Shaping a minibinder for an archaeal FMN reductase-like protein

A leucine lies exposed on a helix of the NADPH-dependent FMN reductase-like domain-containing protein from unclassified Theionarchaea. Together with a neighboring methionine, it forms an oily patch bordered by polar side chains and loops. This surface is the target of a 63-residue helical minibinder. Every structure and binding effect described here comes from computation, with nothing measured.

The target sequence, which may be one domain of the protein: MKVLGVCGSHRKQENTFKALKEALNASKADTEIVQISDVNIEPCRACYDVCSKEPYTCVINDDMHTIFQKMREADGIILASPLYSPVLVPSRLAVFMERLSCVYFFESMRQGTPSPLSGTPCGLIAVSGGSEPIHLLKLLANFVLMLHLDVVTMKHYPYFGVWVQSPVEKDEEGMKRAHELGSLLVHKVYQRL

The starting binder: FYYIYMLKQFINLMKNYQKEYGDDPDDPLAPLADLSDSDDFDLSELSDEELANAIEAFEDFQF

Predicted complex (target, then binder):
Amino acid sequence: MKVLGVCGSHRKQENTFKALKEALNASKADTEIVQISDVNIEPCRACYDVCSKEPYTCVINDDMHTIFQKMREADGIILASPLYSPVLVPSRLAVFMERLSCVYFFESMRQGTPSPLSGTPCGLIAVSGGSEPIHLLKLLANFVLMLHLDVVTMKHYPYFGVWVQSPVEKDEEGMKRAHELGSLLVHKVYQRL
Amino acid sequence: FYYIYMLKQFINLMKNYQKEYGDDPDDPLAPLADLSDSDDFDLSELSDEELANAIEAFEDFQF
Repeated sequence: MKVLGVCGSHRKQENTFKALKEALNASKADTEIVQISDVNIEPCRACYDVCSKEPYTCVINDDMHTIFQKMREADGIILASPLYSPVLVPSRLAVFMERLSCVYFFESMRQGTPSPLSGTPCGLIAVSGGSEPIHLLKLLANFVLMLHLDVVTMKHYPYFGVWVQSPVEKDEEGMKRAHELGSLLVHKVYQRL
Repeated sequence: FYYIYMLKQFINLMKNYQKEYGDDPDDPLAPLADLSDSDDFDLSELSDEELANAIEAFEDFQF
């Protein structure tokens, strides 16, 4: 079983990474982390007439091809992001999200067919210091639903993701929820068989 | 295409949540107590009231 973690923070091995790592460790799976600040990916060029000819690929030849392949091979995904006010989503994570247009825009949305990522369980983590990150979590949840990923839910607010308050070492309840998310992710993967 | 596609994905999220955690009128993801738990879903299966409730929940889910 492979679980891919995507760390959307521009900072390495800080609060968002630590929360993501807690959830990945709880999965007890074979885990890998893509640190978005470490990859070389260009912004989407909005060349949709080109993308429509070759679904699920992009003409931009950079690290996004490797990342997409890792997402296709993963049995589960955990996406973690800090809240970067006032924009919500970190710019490098936004580039990653844009570059998946070739997955959802032409085949999944226009033809109604399953995407290559369809049904993969996906857990969401948002990290913030003082402000509640509900709008960031909604943005991320809408994104993963657009990809037809299976959002891991919990019977506690905010239901479709985990909020961990920074510094994450001091948020025992948030880190407990991140741990629970990792366990629920694996349970959801086994239910797919 | 986008709005209807996303509404369907959100309704499937609610169905999966209700399958896992049951119907609870106090849960924001459990307002559609009468939905089939089958894998195939069509918006025409919803009553006018169910569809209106799903749209309201979906629009609150937007950022």

The binder meets the target mainly through its first helix and the end of its chain. Each design is compared with the parent, meaning the best design so far, from which it is made. Residues numbered up to 63 below belong to the binder, and all higher numbers belong to the target.

What does Y17D do in the first helix, where the tyrosine rests against target residues T153, K155 and Y159? The design is far less likely to bind, by the model, and is dropped. The binder can no longer be placed on the target with confidence. A short, charged aspartate probably cannot stand in for a broad ring that covers this target loop.

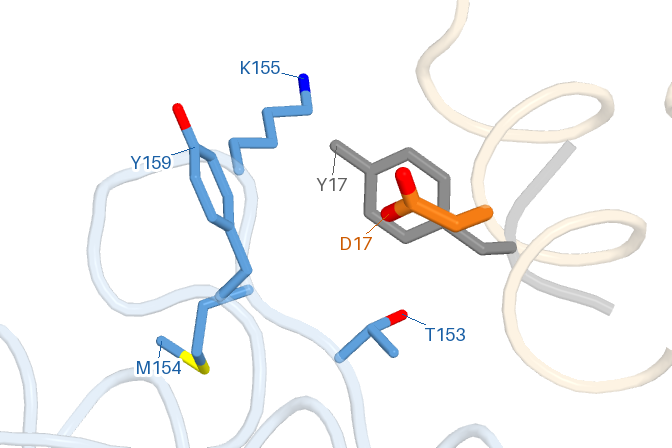
Y17D beside target T153, M154, K155 and Y159, with the old side chain in gray, the new one in orange and target residues in blue. Only one of the repeated predictions is pictured each time, with dashes for its possible hydrogen bonds; the text counts only contacts that most of the models share.

How does L29H fare in the second helix, where the leucine touches target Y159? The predicted effect is strongly negative, so the starting binder remains the parent. No reliable arrangement of the complex emerges. The more polar histidine may disturb a hydrophobic contact with the target, or it may upset the packing of the binder's own helices.

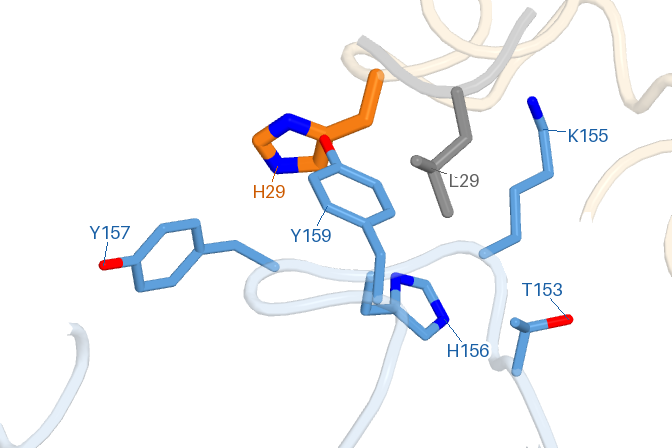
L29H, laid onto the parent's pose, near target T153, K155, H156, Y157 and Y159.

What follows from L13M, at a first-helix position that lies against target L145 and V151? This replacement is predicted to stabilize the complex, and the design becomes the parent. Methionine keeps those partners and also reaches T153, probably because its longer, unbranched chain can extend along the surface. Binder Y17 gains a hydrogen bond to the backbone of target K155, and D23 takes over from D27 in a salt bridge with that lysine. Binder P28 and L29 leave Y159, which suggests that the earlier trouble with L29H involves more than the loss of that contact.

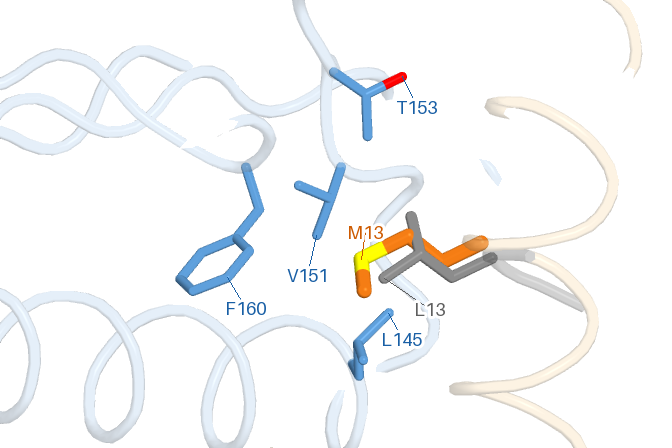
L13M among target L145, V151, T153 and F160.

With that methionine spanning target L145, V151 and T153, what is the effect of M13V? It is predicted to destabilize the complex greatly, and M13 stays. Valine gives up those partners and touches F160 instead, as does binder M14. At the far end of the chain, F61 loses its backbone hydrogen bond to target N142, and F63 parts from L139 and N142. Valine is short, branches close to the backbone and suits helices less well, so the likely cause is a poor fit that shifts the whole binder.

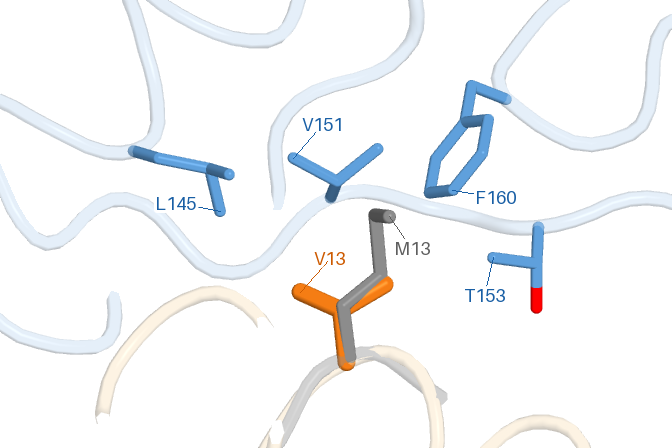
M13V with target L145, V151, T153 and F160.

What about Y17S, where the tyrosine covers target T153, K155 and Y159 and now also bonds to the K155 backbone? By the model, this design is less likely to bind, and the parent keeps Y17. Serine reaches only T153, and binder Q62 loses its hydrogen bond to target N142. Since serine and aspartate both fall short here, the size and reach of the ring appear to matter, and a hydroxyl on a short side chain is no substitute.

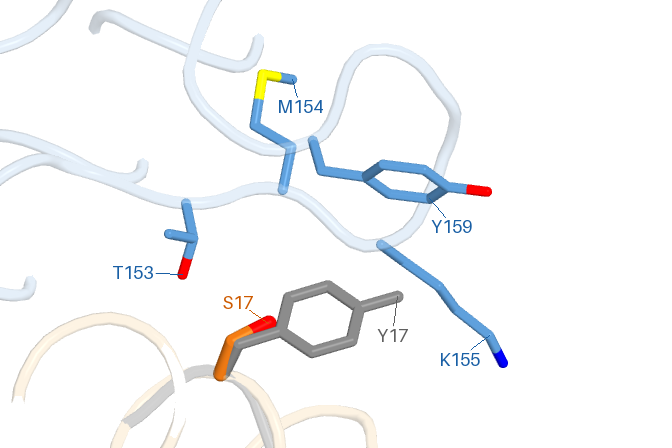
Y17S next to target T153, M154, K155 and Y159.

The binder's last residue lies on target K138, L139 and N142, so what happens with F63K? Predicted binding is about the same, and the parent is retained. The lysine lets go of these residues and forms a backbone hydrogen bond with target H135. Binder F61 picks up K138 while losing its backbone bond to N142. The end of the chain seems able to rearrange, with gains and losses roughly cancelling.

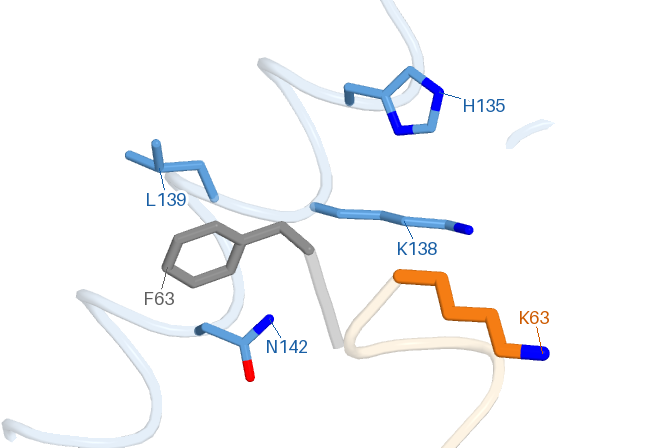
F63K near target H135, K138, L139 and N142.

How do Y2F and Q9R work together in the first helix, where Y2 touches target M109 and M146 and Q9 leans on L145? The predicted effect is positive, and both replacements pass into the new parent. F2 keeps only M146. R9 lies along L145 and H148 and donates hydrogen bonds to the backbone of target L145 and L149. Arginine plausibly suits this spot because its long stem can cover nonpolar surface while its tip reaches carbonyl oxygens. Neither replacement is tested alone, however, so the gain belongs to the pair.

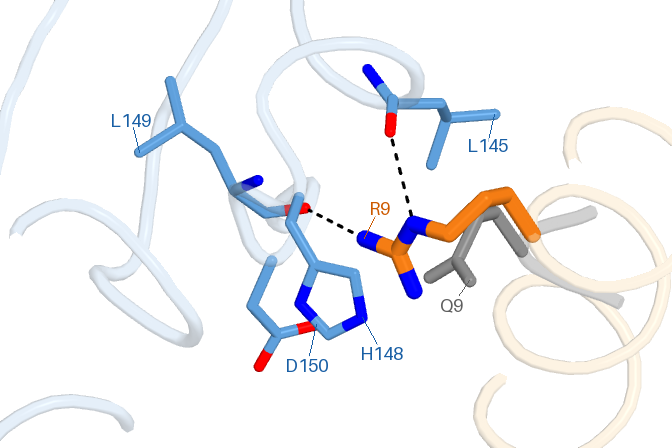
Q9R with target L145, H148, L149 and D150.

What does F63Q change, with the parent's phenylalanine still against target K138, L139 and N142? The design is about as likely to bind as the parent, by the model, and is not carried forward. Like lysine, glutamine trades those contacts for a backbone hydrogen bond to H135, and binder F61 again gains K138. The similar results suggest that the terminal ring is dispensable.

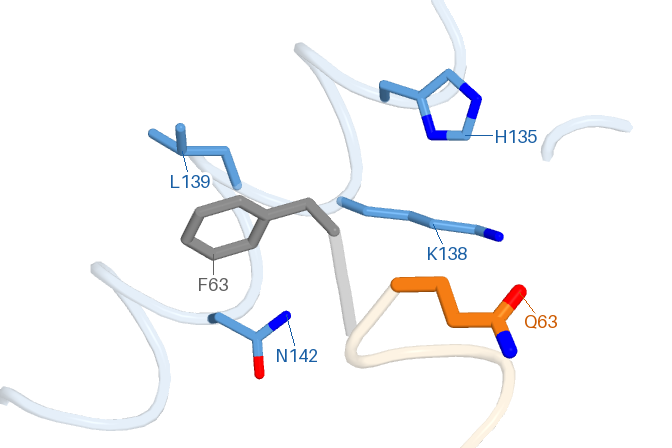
F63Q beside target H135, K138, L139 and N142.

Binder Y21 bonds to the backbone of target T153 and rests on M154 and K155, while D23, in the following loop, pairs with K155. What comes of combining Y21R and D23E? The pair is predicted to destabilize the complex severely and is discarded. Yet R21 keeps the tyrosine's contacts and adds packing against T153 and L184, and E23 keeps the salt bridge. Elsewhere, binder M13 moves from T153 to F160, and Y17 stops packing against K155. These contacts do not readily explain so large a drop. A positive arginine beside the target's lysine may be unfavorable, though the longer glutamate could also contribute.

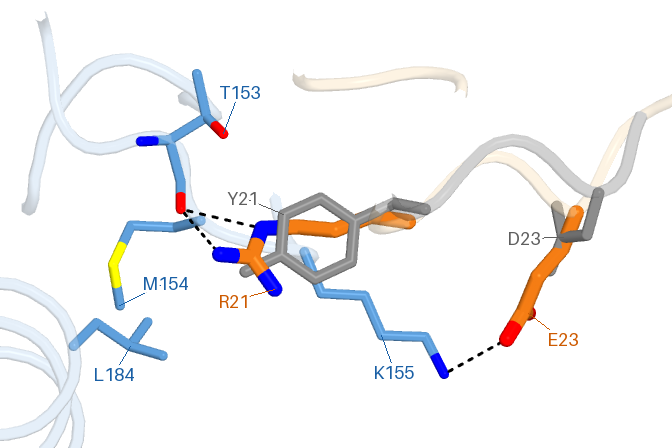
Y21R and D23E with target T153, M154, K155 and L184.

What is the result of R9L, given that the arginine lies along target L145 and H148 and bonds to the backbone of L145 and L149? The predicted effect is negative, so R9 remains. Leucine still touches L145 and H148, but its side chain cannot make hydrogen bonds. Binder Y5 gains a bond to H148 and loses its packing against M146, and M6 comes away from L145. Nonpolar contact alone apparently supplies only part of what arginine offers.

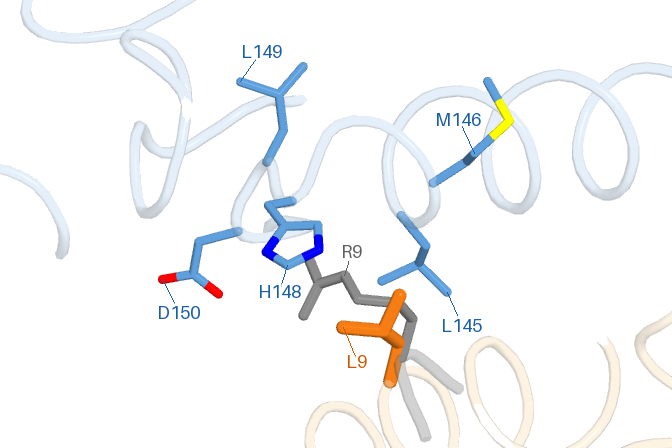
R9L among target L145, M146, H148, L149 and D150.

How does a design with Y21F, A52E and F63Q compare? In the parent, Y21 bonds to the target's T153 backbone and touches M154 and K155, A52 in the third helix has no lasting target contact, and F63 meets K138, L139 and N142. The predicted effect is roughly neutral, and the parent stands. F21 loses the hydrogen bond but keeps M154 and K155 and adds L184. E52 makes no steady contact, and Q63 again turns to H135. Binder M13 gains F160 and Y17 gains M154, while F61 loses its backbone bond to N142. Unless the replacements offset one another, the hydroxyl at position 21 seems to be optional.

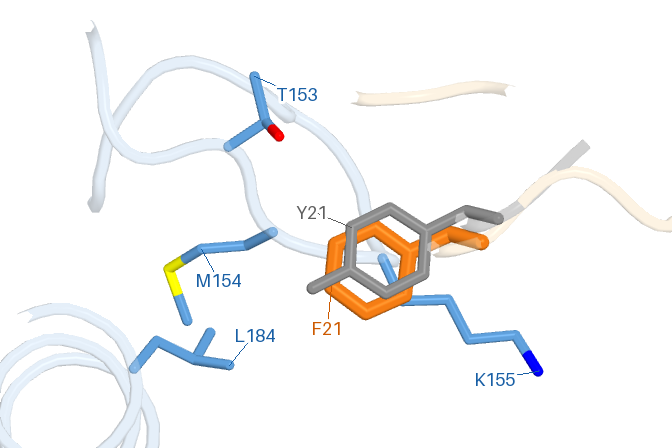
Y21F near target T153, M154, K155 and L184.

What happens when R9E reverses the charge of the arginine that contacts target L145, H148 and L149? The design is less likely to bind, by the model, and is set aside. Glutamate touches L145 and forms a hydrogen bond with H148, and binder M13 gains F160, but the bonds to the target backbone disappear. Neither a carboxylate nor a leucine side chain can donate to a carbonyl oxygen, which may be why both trail arginine.

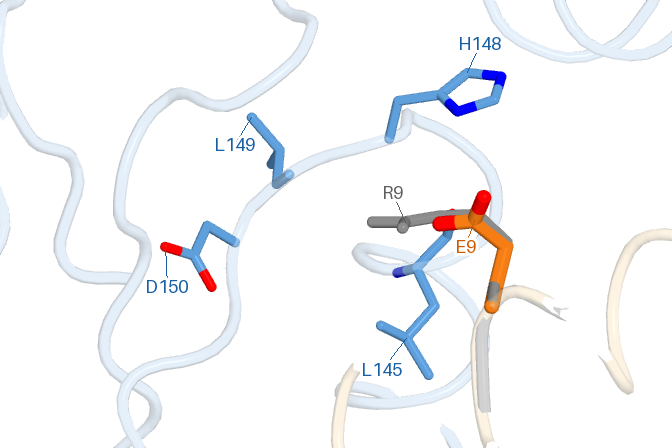
R9E with target L145, H148, L149 and D150.

Binder F10, in the first helix, only grazes target L145, so what does F10N do? Its predicted effect is strongly negative, and F10 is kept. The model finds no dependable placement for this binder. Losing such a faint contact hardly accounts for that. More likely, the phenylalanine supports the binder's hydrophobic core and holds the helix in position, a job for which a small, polar asparagine is poorly suited.

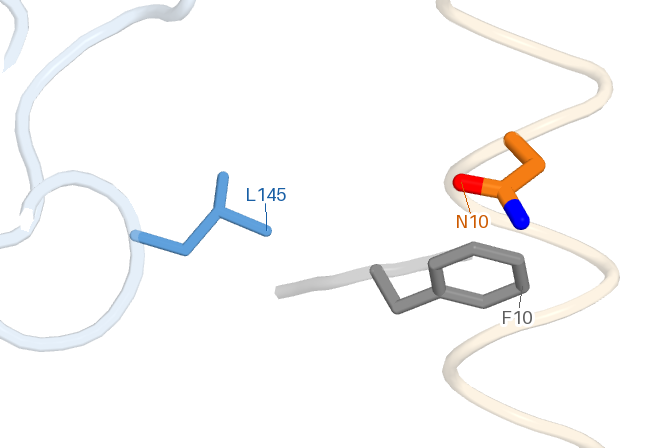
F10N, laid onto the parent's pose, beside target L145.

And F1S, at the very start of the chain, where the phenylalanine has no persistent contact with the target? This design is more likely to bind, by the model, and takes over as the parent. Serine makes no steady target contact in this design either, so the interface offers no explanation. One possibility is that a small polar residue suits an exposed chain end better than a large oily one.

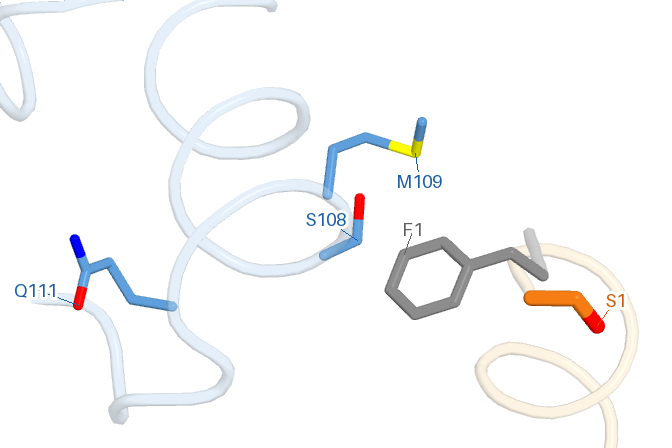
F1S with target S108, M109 and Q111.

Binder M6 touches target N142 and M146, while F61, in the third helix, nestles among A141, N142, L145 and F160 and makes a backbone hydrogen bond to N142. What do M6I and F61Y do together? They are predicted to destabilize the complex greatly, and neither is kept. I6 holds only M146. Y61 touches K138 and F160, having left A141, N142 and L145, and binder R9 loses its bond to the L145 backbone. The added hydroxyl may not fit the largely nonpolar niche, and isoleucine lacks methionine's reach, but their shares of the loss cannot be separated.

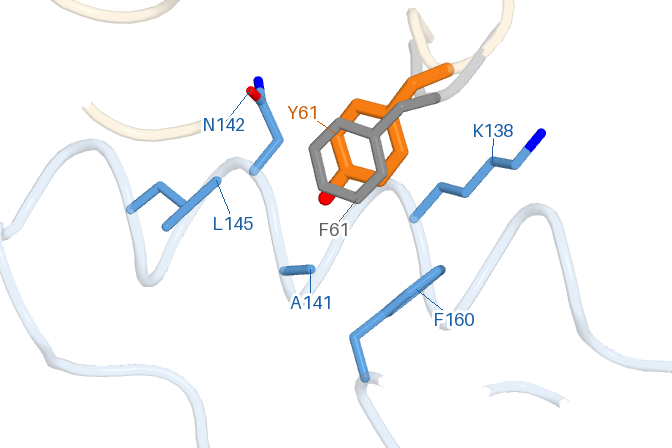
F61Y among target K138, A141, N142, L145 and F160.

What is the combined effect of Y5V, F41V and F63W? In the parent, Y5 lies against target S108, M146 and H148 and bonds to the M146 backbone, F41 sits in a loop without steady target contact, and F63 covers K138, L139 and N142. The set is predicted to stabilize the complex, and this design becomes the parent. V5 touches Q111, V41 still has no regular partner, and W63 keeps the phenylalanine's contacts. Binder R9 moves a hydrogen bond from the backbone of L149 to that of M146, and M13 leaves L145. The smaller residue at position 5 may free the M146 carbonyl for arginine, although any of the three replacements could be responsible for the gain.

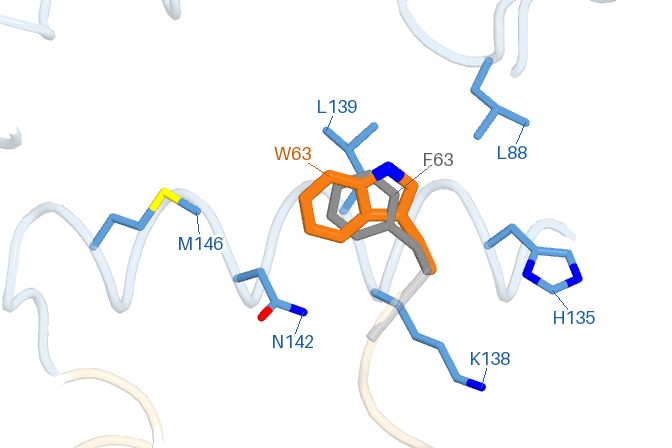
F63W with target L88, H135, K138, L139, N142 and M146.

How do N16Y and F61Q fare, when N16 in the first helix just brushes target D150 and F61 fills the space among A141, N142, L145 and F160? By the model, the design is much less likely to bind, and the parent is unchanged. Its position on the target is too uncertain for contacts to be read. Putting a polar amide in place of the well-packed F61 ring is a plausible cause, but the bulky tyrosine at position 16 cannot be ruled out.

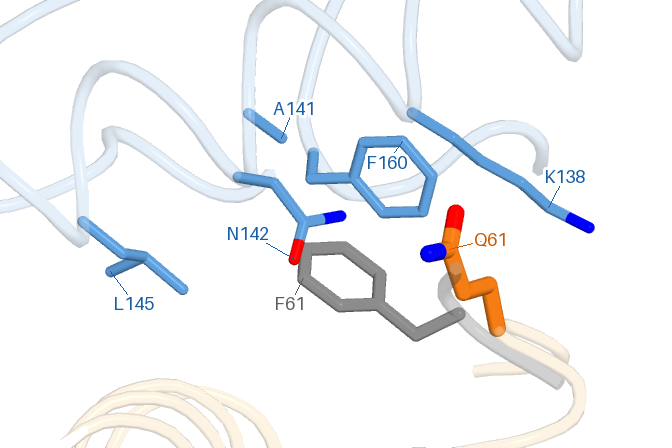
F61Q, laid onto the parent's pose, near target K138, A141, N142, L145 and F160.

The best design overall carries F1S, Y2F, Y5V, Q9R, L13M, F41V and F63W. The model rates it far more likely to bind than the starting binder and is confident of its interface. In that complex, binder R9 also forms a salt bridge with target E107, and S1 makes a backbone hydrogen bond to Q111.

Its sequence: SFYIVMLKRFINMMKNYQKEYGDDPDDPLAPLADLSDSDDVDLSELSDEELANAIEAFEDFQW

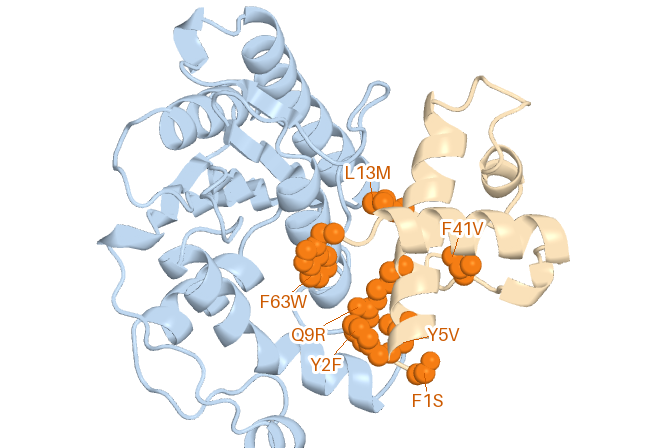
The whole final complex, with the target in pale blue, the binder in pale orange and the side chains that differ from the start as orange spheres.

What, then, does this target want from a binder? The predictions favor hydrophobic cover for the target helix around L145 and M146, supplied by binder F2, M6 and F61, with F61 also reaching A141 and F160. At position 9 they favor arginine, a long hydrogen-bond donor that can reach the target backbone. Along the target loop from V151 to Y159, they favor a flexible methionine at 13, tyrosine at 17 and an aromatic ring at 21, with D23 pairing with K155. F10 appears worth keeping for the binder's own fold. Small residues at 1 and 5 fit the best design, and position 63 accepts both aromatic and polar side chains.

The predictions disfavor valine at 13, small polar residues at 17, leucine or glutamate at 9, asparagine at 10 and histidine at 29. They also argue against polar groups at 61, isoleucine at 6 and arginine at 21, though each of these warnings rests on designs that carry a second replacement.